The serine of the DSL motif, which typically bears the phosphopantetheine arm in this protein family, lay within the site studied on acyl carrier protein from Cedecea neteri. Around it were exposed nonpolar side chains and many acidic ones.

Target sequence: MYAKLYTAIANTIADAKDLSLEDVTEETTLSELELDSLDYVEITVLVKREFGITINFAKSVKSTDITLKEFCSSILSV

Starting antibody Fv: VH: EVQLVESGGGLVQPGGSLRLSCAASGFTFDKDYMHWVRQAPGKGLEWVASILVRYSYPSYADSVKGRFTISADTSKNTAYLQMNSLRAEDTAVYYCARETKLRTGKGLARRAIVYWGQGTLVTVSS VL: DIQMTQSPSSLSASVGDRVTITCRASQSIGNGVAWYQQKPGKAPKLLIYSASNLYSGVPSRFSGSRSGTDFTLTISSLQPEDFATYYCQQSGLLTTFGQGTKVEIK

Predicted structure:
């Protein structure tokens, strides 16, 4: 589940920000990507539709200094 | 060249319905954010609705929720605004608009509304 | 909803003047502001996106800046073609425009 979720989110971010997938890694922080509110909506819709998960951003993103690995892990945790 | 052409405006009585169309050319709908923005005569711009086309995910201004429905048909490359229960305060020129990706000084992409149609007039009057 | 309070509502200026227009967001929105120019009977045109980035083809006399929740559009030396109405816009899924600033010839 993690690997599929991470890959889906990383591909969405790379496309949205015009980055190559090489430039989006598990160690990349949310702040480095400069995600805006529309980027978060795209991620929310993607995760809901493909994985059936509703992201709780208050729990999952307490700081934009977290990595994509931490973000994806948080989405999967209760 | 990206072009957006609105149609379907006209005169309608309060409580009536109207469907606006926004025909797009110069690109094919996929991951686009499309918007409807209106401007009452002599007034400022008011955002009405948006759709993330790929997921058919809509958002609405509070003033139109429950009355208006935004949609898109990718096979026709056209966005729509279905307007029901129209009121006099809905009288405006309605623009459709498209977000596109633009590079910042850091080389990352950000979205902004770049392309606008010329507008279609909706008049709601007894 | 995020409110965008734009000031002034109108101003009169002469060619060559420095013009400053301000928008204040009711909440923190990062750099999520765009600025538009609109002339009568025409659709708006993008000037500035992401608070400070000049859109391609827009003259360099236009600039944007942010201080906290205050956003500023500046025209360093007003030209005859700059007499228009200017709008700020909070970018995002739930978007909001300021009420507009009409720049008139003095």
């Amino acid at each position: 589940m993690y690997a599929k979720l991470y890959t889906a989110i990383a591909n969405t971010i790379a496309d949205a920000k015009d980055l190559s997938l090489e430039d989006v890694t598990e160690e990349t922080t949310l702040s480095e990507l400069e995600l805006d509110s529309l980027d978060y909506v795209e991620i929310t819709v993607l995760v809901k539709r493909e994985f059936g998960i509703t992201i709780n951003f208050a729990k999952s993103v307490k700081s934009t200094d977290i990595t994509l690995k931490e973000f994806c892990s948080s989405i999967l945790s209760v | 060249e990206v072009q957006l052409v609105e149609s379907g405006g006209g005169l309608v009585q309060p409580g009536g319905s109207l469907r606006l169309s926004c025909a797009a050319s110069g690109f094919t709908f996929d991951k686009d954010y499309m918007h409807w923005v209106r401007q009452a005569p002599g007034k400022g711009l008011e955002w009405v609705a948006s759709i993330l086309v790929r997921y058919s995910y809509p958002s609405y201004a509070d003033s139109v929720k429950g009355r208006f429905t935004i949609s898109a048909d990718t096979s026709k490359n056209t966005a729509y605004l279905q307007m029901n229960s129209l009121r006099a305060e809905d009288t405006a020129v309605y623009y459709c608009a498209r977000e596109t990706k633009l590079r910042t000084g850091k080389g990352l992409a950000r979205r902004a509304i770049v392309y606008w149609g010329q507008g279609t007039l909706v008049t709601v009057s007894s | 909803d995020i409110q965008m309070t734009q000031s002034p509502s109108s101003l009169s200026a002469s060619v060559g003047d420095r013009v400053t227009i301000t928008c204040r967001a009711s909440q923190s929105i990062g750099n999520g502001v765009a600025w538009y120019q609109q002339k009568p009977g025409k659709a708006p045109k993008l000037l500035i996106y992401s608070a400070s980035n000049l859109y391609s083809g827009v003259p360099s006399r236009f600039s944007g800046s942010r201080s906290g929740t205050d956003f500023t559009l500046t025209i360093s030396s007003l030209q005859p073609e700059d007499f228009a109405t200017y709008y700020c816009q909070q970018s995002g899924l739930l978007t909001t425009f300021g009420q507009g600033t009409k720049v008139e010839i003095k």

All structures and binding effects were computed, and none was checked by experiment. Heavy chain (HC) and light chain (LC) residues are numbered sequentially along each chain. Each step was compared with the template, the best design up to that point.

## Step 1: HC Y57->T and HC G107->S

HC Y57 in CDR-H2 packed against target V41 and V45, while HC G107 in CDR-H3 grazed target K17. The pair was predicted to diminish binding greatly, and no reliable pose emerged. Threonine may have been too short to cover the valines, but neither edit was tested alone.

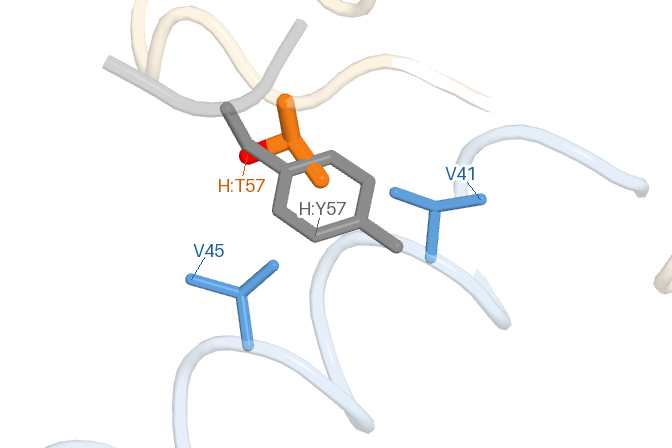
HC Y57->T beside target V41 and V45, with the old side chain gray, the new one orange and target residues blue. Throughout, dashed lines are the polar contacts of just the one model drawn; the description keeps to bonds found in a majority of the models.

## Step 2: LC S91->T and LC L93->F

In CDR-L3, LC S91 brushed target S37 and LC L93 rested on target V41. These edits were predicted to boost binding, and both entered the template. LC F93 covered target S37, L38 and V41 and made a backbone hydrogen bond to S37, while LC T91 skimmed L38. Broader nonpolar coverage plausibly helped, though the credit was shared.

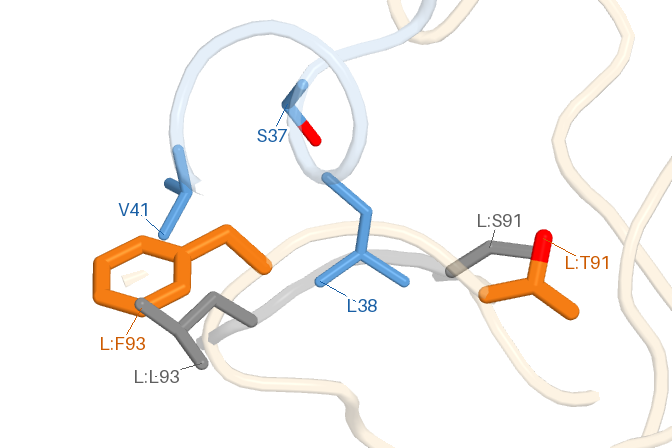
LC L93->F and LC S91->T near target S37, L38 and V41.

## Step 3: HC K31->G

HC K31 in CDR-H1 packed on target D15 and formed a salt bridge with it. Glycine was predicted to diminish binding sharply and was rejected. It only grazed target L38, and HC Y55 lost its contact with target L46 and hydrogen bond to R49. Losing a positive charge facing this acidic surface probably contributed.

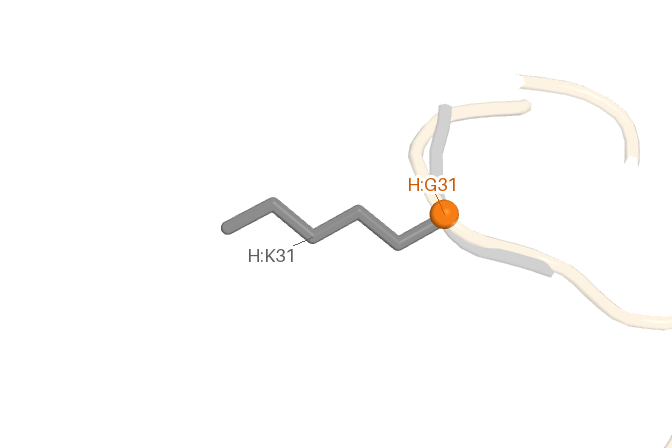
HC K31->G, with no target residue close enough to be drawn.

## Step 4: HC R111->W

HC R111 in CDR-H3 formed salt bridges with target D36 and D39 and lay against L38. The edit was predicted to diminish binding and was dropped. Tryptophan packed on target D36 and L38, with a backbone hydrogen bond to D36, but the pose shifted and HC K31 left target D15. Packing apparently could not replace charge pairing.

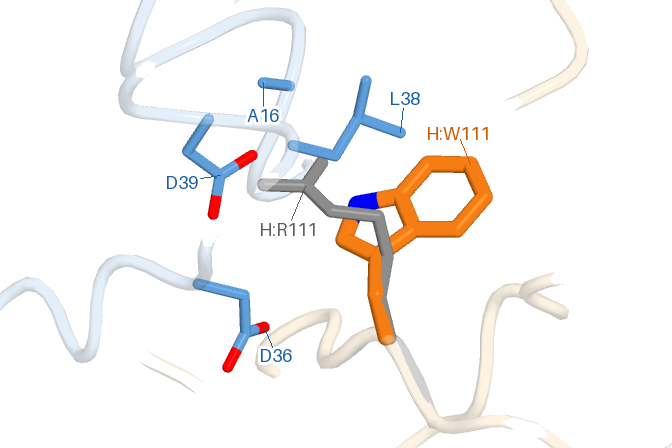
HC R111->W among target A16, D36, L38 and D39.

## Step 5: HC L52->K

HC L52 in CDR-H2 packed against target E42. Lysine was predicted to diminish binding severely, so leucine stayed. No dependable pose was found. Despite the nearby glutamate, a charge may have been poorly accommodated beside target L38, V41 and V45.

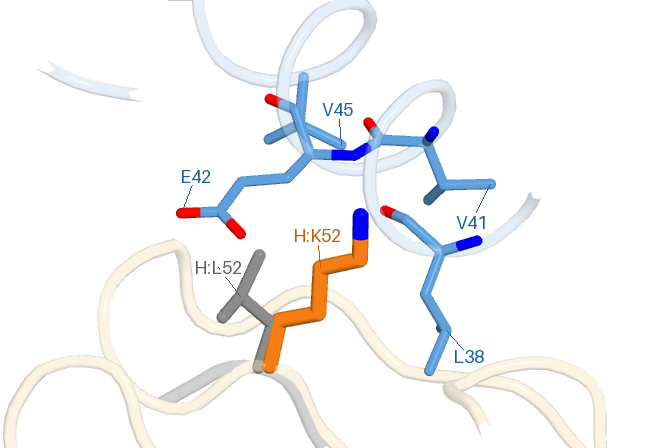
HC L52->K near target L38, V41, E42 and V45.

## Step 6: HC R103->Q

HC R103 in CDR-H3 made only glancing contact with target D18. Glutamine was predicted to diminish binding greatly and was not kept. It hydrogen-bonded to D18, but HC K101 stopped packing there and HC Y55 lost contacts. Arginine may have supplied longer-range attraction to the acidic target.

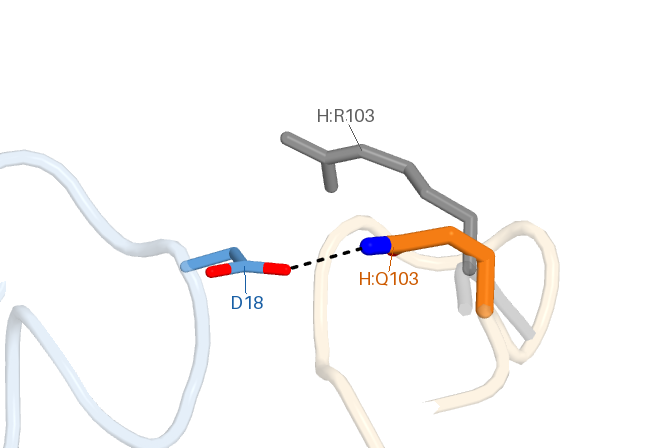
HC R103->Q beside target D18.

## Step 7: HC K101->N and HC L108->N

In CDR-H3, HC K101 formed salt bridges with target D15 and D18, and HC L108 packed on target L19 and E34. The asparagines were predicted to diminish binding steeply and were discarded. No credible pose remained. Lost charge, shorter reach or both could have been responsible.

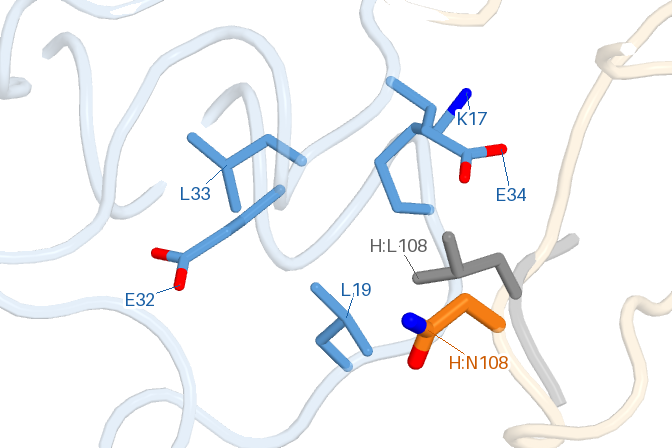
HC L108->N near target K17, L19, E32, L33 and E34.

## Step 8: HC R110->D

HC R110 in CDR-H3 paired with target E34 while sitting near the like-charged target K17. The reversal was predicted to diminish binding greatly, leaving the template unchanged. The pose became uncertain, probably because repulsion from target E34 and D36 outweighed any attraction to K17.

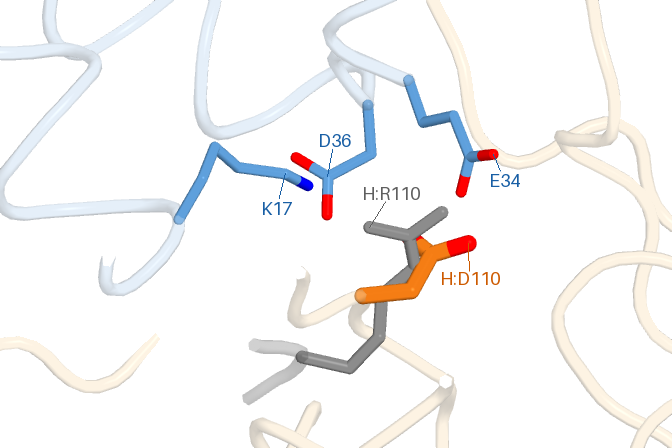
HC R110->D near target K17, E34 and D36.

## Step 9: HC Y33->W and HC K106->S

HC Y33 in CDR-H1 packed on target L38, and HC K106 in CDR-H3 formed a salt bridge with target E34. Together the edits were predicted to boost binding, and both were carried forward. Tryptophan spanned target L38 and V41, while serine scarcely reached E34. The larger ring may have outweighed the lost bridge, although the effects were not separated.

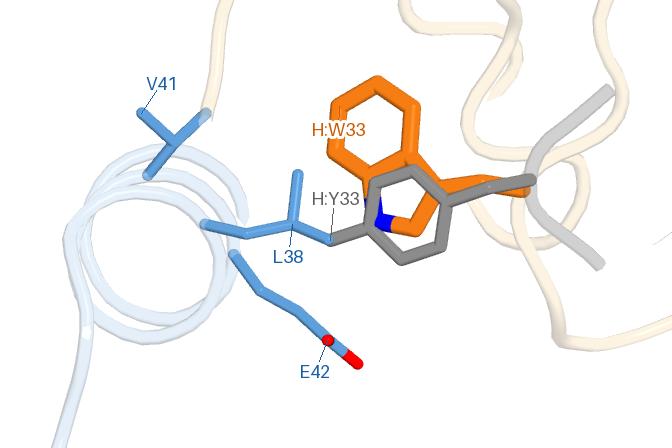
HC Y33->W beside target L38, V41 and E42.

## Step 10: HC R103->D

HC R103 had no persistent target contact in this template. Aspartate was predicted to diminish binding heavily and was rejected. It gave no trustworthy pose. As with glutamine, the result suggested that positive charge near target D18 mattered even without direct contact.

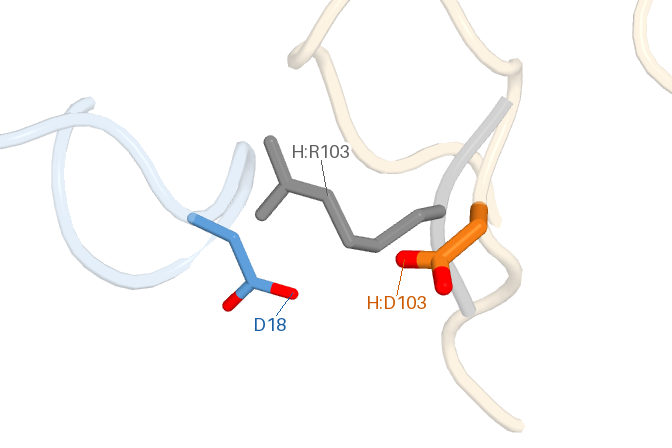
HC R103->D near target D18.

## Step 11: HC L108->K and LC F93->P

HC L108 packed on target L19, L33 and E34, while LC F93 contacted target S37 and V41. Predicted binding was essentially unchanged, and neither edit was adopted. Lysine kept leucine's contacts, reached target K17 and hydrogen-bonded to the E32 backbone. Proline covered target S37, L38 and V41 without the hydrogen bond. Both probably preserved enough packing, though opposing effects could have cancelled.

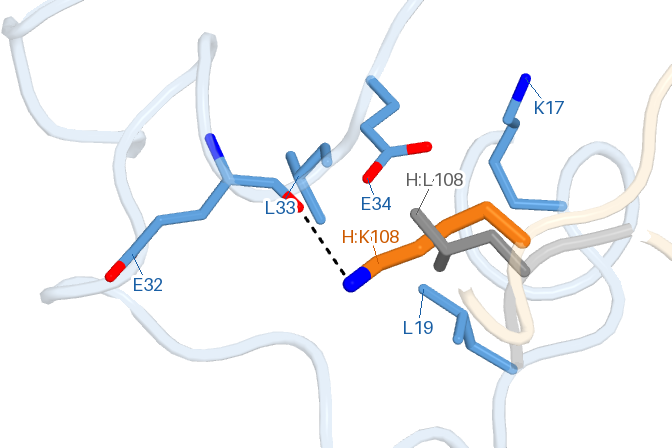
HC L108->K among target K17, L19, E32, L33 and E34.

## Step 12: HC L52->Y

HC L52 still rested on target E42. Tyrosine was predicted to leave binding about the same, and leucine was retained. The ring also packed on E42. HC W33 and Y55 gained hydrogen bonds to target E42 and E50, respectively, while HC R54 lost a salt bridge to target D15. The position appeared to tolerate uncharged bulk.

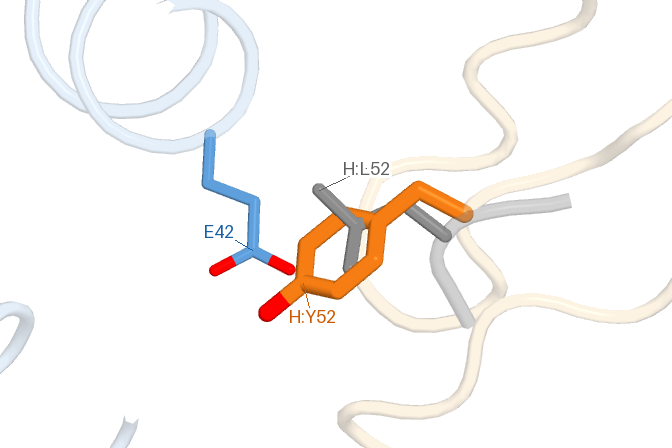
HC L52->Y beside target E42.

## Step 13: HC W33->L and HC Y57->W

HC W33 covered target L38 and V41, and HC Y57 lay on target V45. This combination was predicted to diminish binding greatly and was set aside. Leucine touched target S37 and L38, and the new tryptophan reached target V41, T44, V45 and K48. The pose moved, costing HC R54 and Y55 contacts, so either size change may have disturbed the fit.

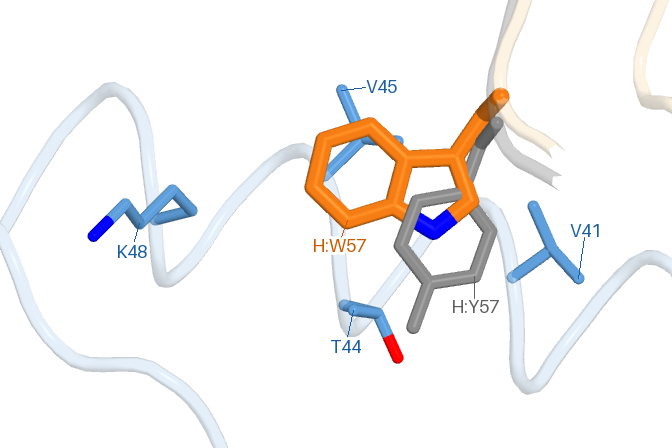
HC Y57->W near target V41, T44, V45 and K48.

## Step 14: HC Y55->L and HC R111->Y

HC Y55 in CDR-H2 packed on target V45, L46 and R49, while HC R111 paired with target D39 and E42. The edits were predicted to diminish binding sharply, and neither was kept. Leucine stopped packing on R49 but held the backbone hydrogen bond, and tyrosine merely packed on target L38. Lost salt bridges were again a plausible cause, though not isolated here.

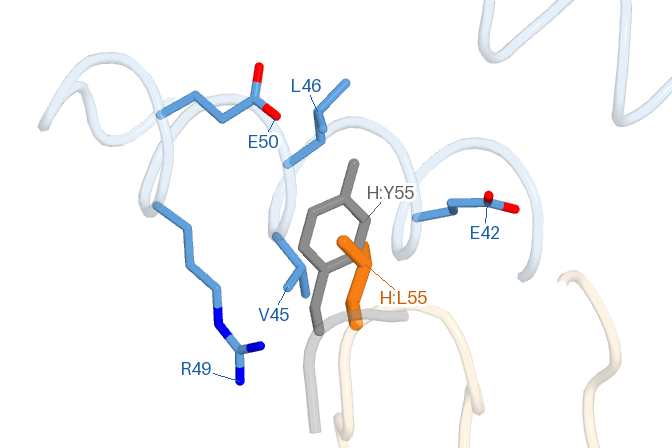
HC Y55->L among target E42, V45, L46, R49 and E50.

## Step 15: HC E99->L

HC E99 in CDR-H3 lightly touched target L38. Leucine was predicted to boost binding and joined the template. Its contact remained marginal, while HC L108 gained packing on target K17 and HC D32 approached the like-charged target E42. These contacts explained little, but removing a negative charge near an acidic surface may have helped.

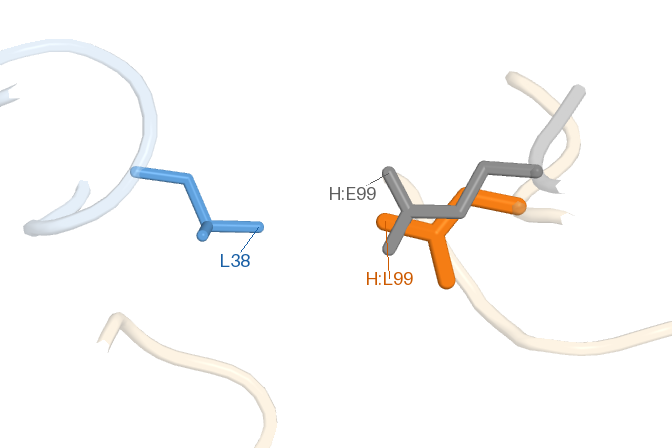
HC E99->L beside target L38.

## Final design and target preferences

The best design combined HC Y33->W, HC E99->L, HC K106->S, LC S91->T and LC L93->F. It had a confidently modelled interface and was predicted to bind far better than the starting Fv.

Final sequence: VH: EVQLVESGGGLVQPGGSLRLSCAASGFTFDKDWMHWVRQAPGKGLEWVASILVRYSYPSYADSVKGRFTISADTSKNTAYLQMNSLRAEDTAVYYCARLTKLRTGSGLARRAIVYWGQGTLVTVSS VL: DIQMTQSPSSLSASVGDRVTITCRASQSIGNGVAWYQQKPGKAPKLLIYSASNLYSGVPSRFSGSRSGTDFTLTISSLQPEDFATYYCQQTGFLTTFGQGTKVEIK

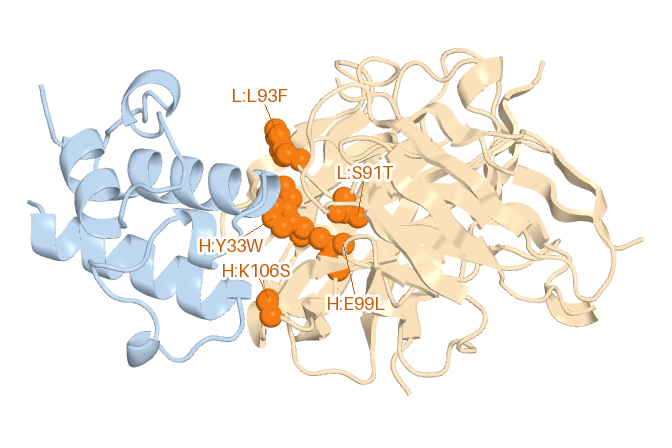
The final complex, with the target pale blue, the binder pale orange and side chains differing from the start as orange spheres.

The predictions favored nonpolar coverage of target L38, V41, V45 and L46, supplied by aromatics at HC 33, 55 and 57 and LC 93. They also favored uncharged side chains at HC 52 and 99, and a leucine or lysine at HC 108 reaching target L19 and L33.

Around this patch, the models favored positive charge: HC K31 and K101 toward target D15, R103 toward D18, R110 toward E34, and R111 toward D36, D39 and E42. HC K106 was dispensable, at least alongside HC W33. The predictions argued against removing or reversing the other charges, placing lysine at HC 52, and accepting extra packing at the cost of the established pose.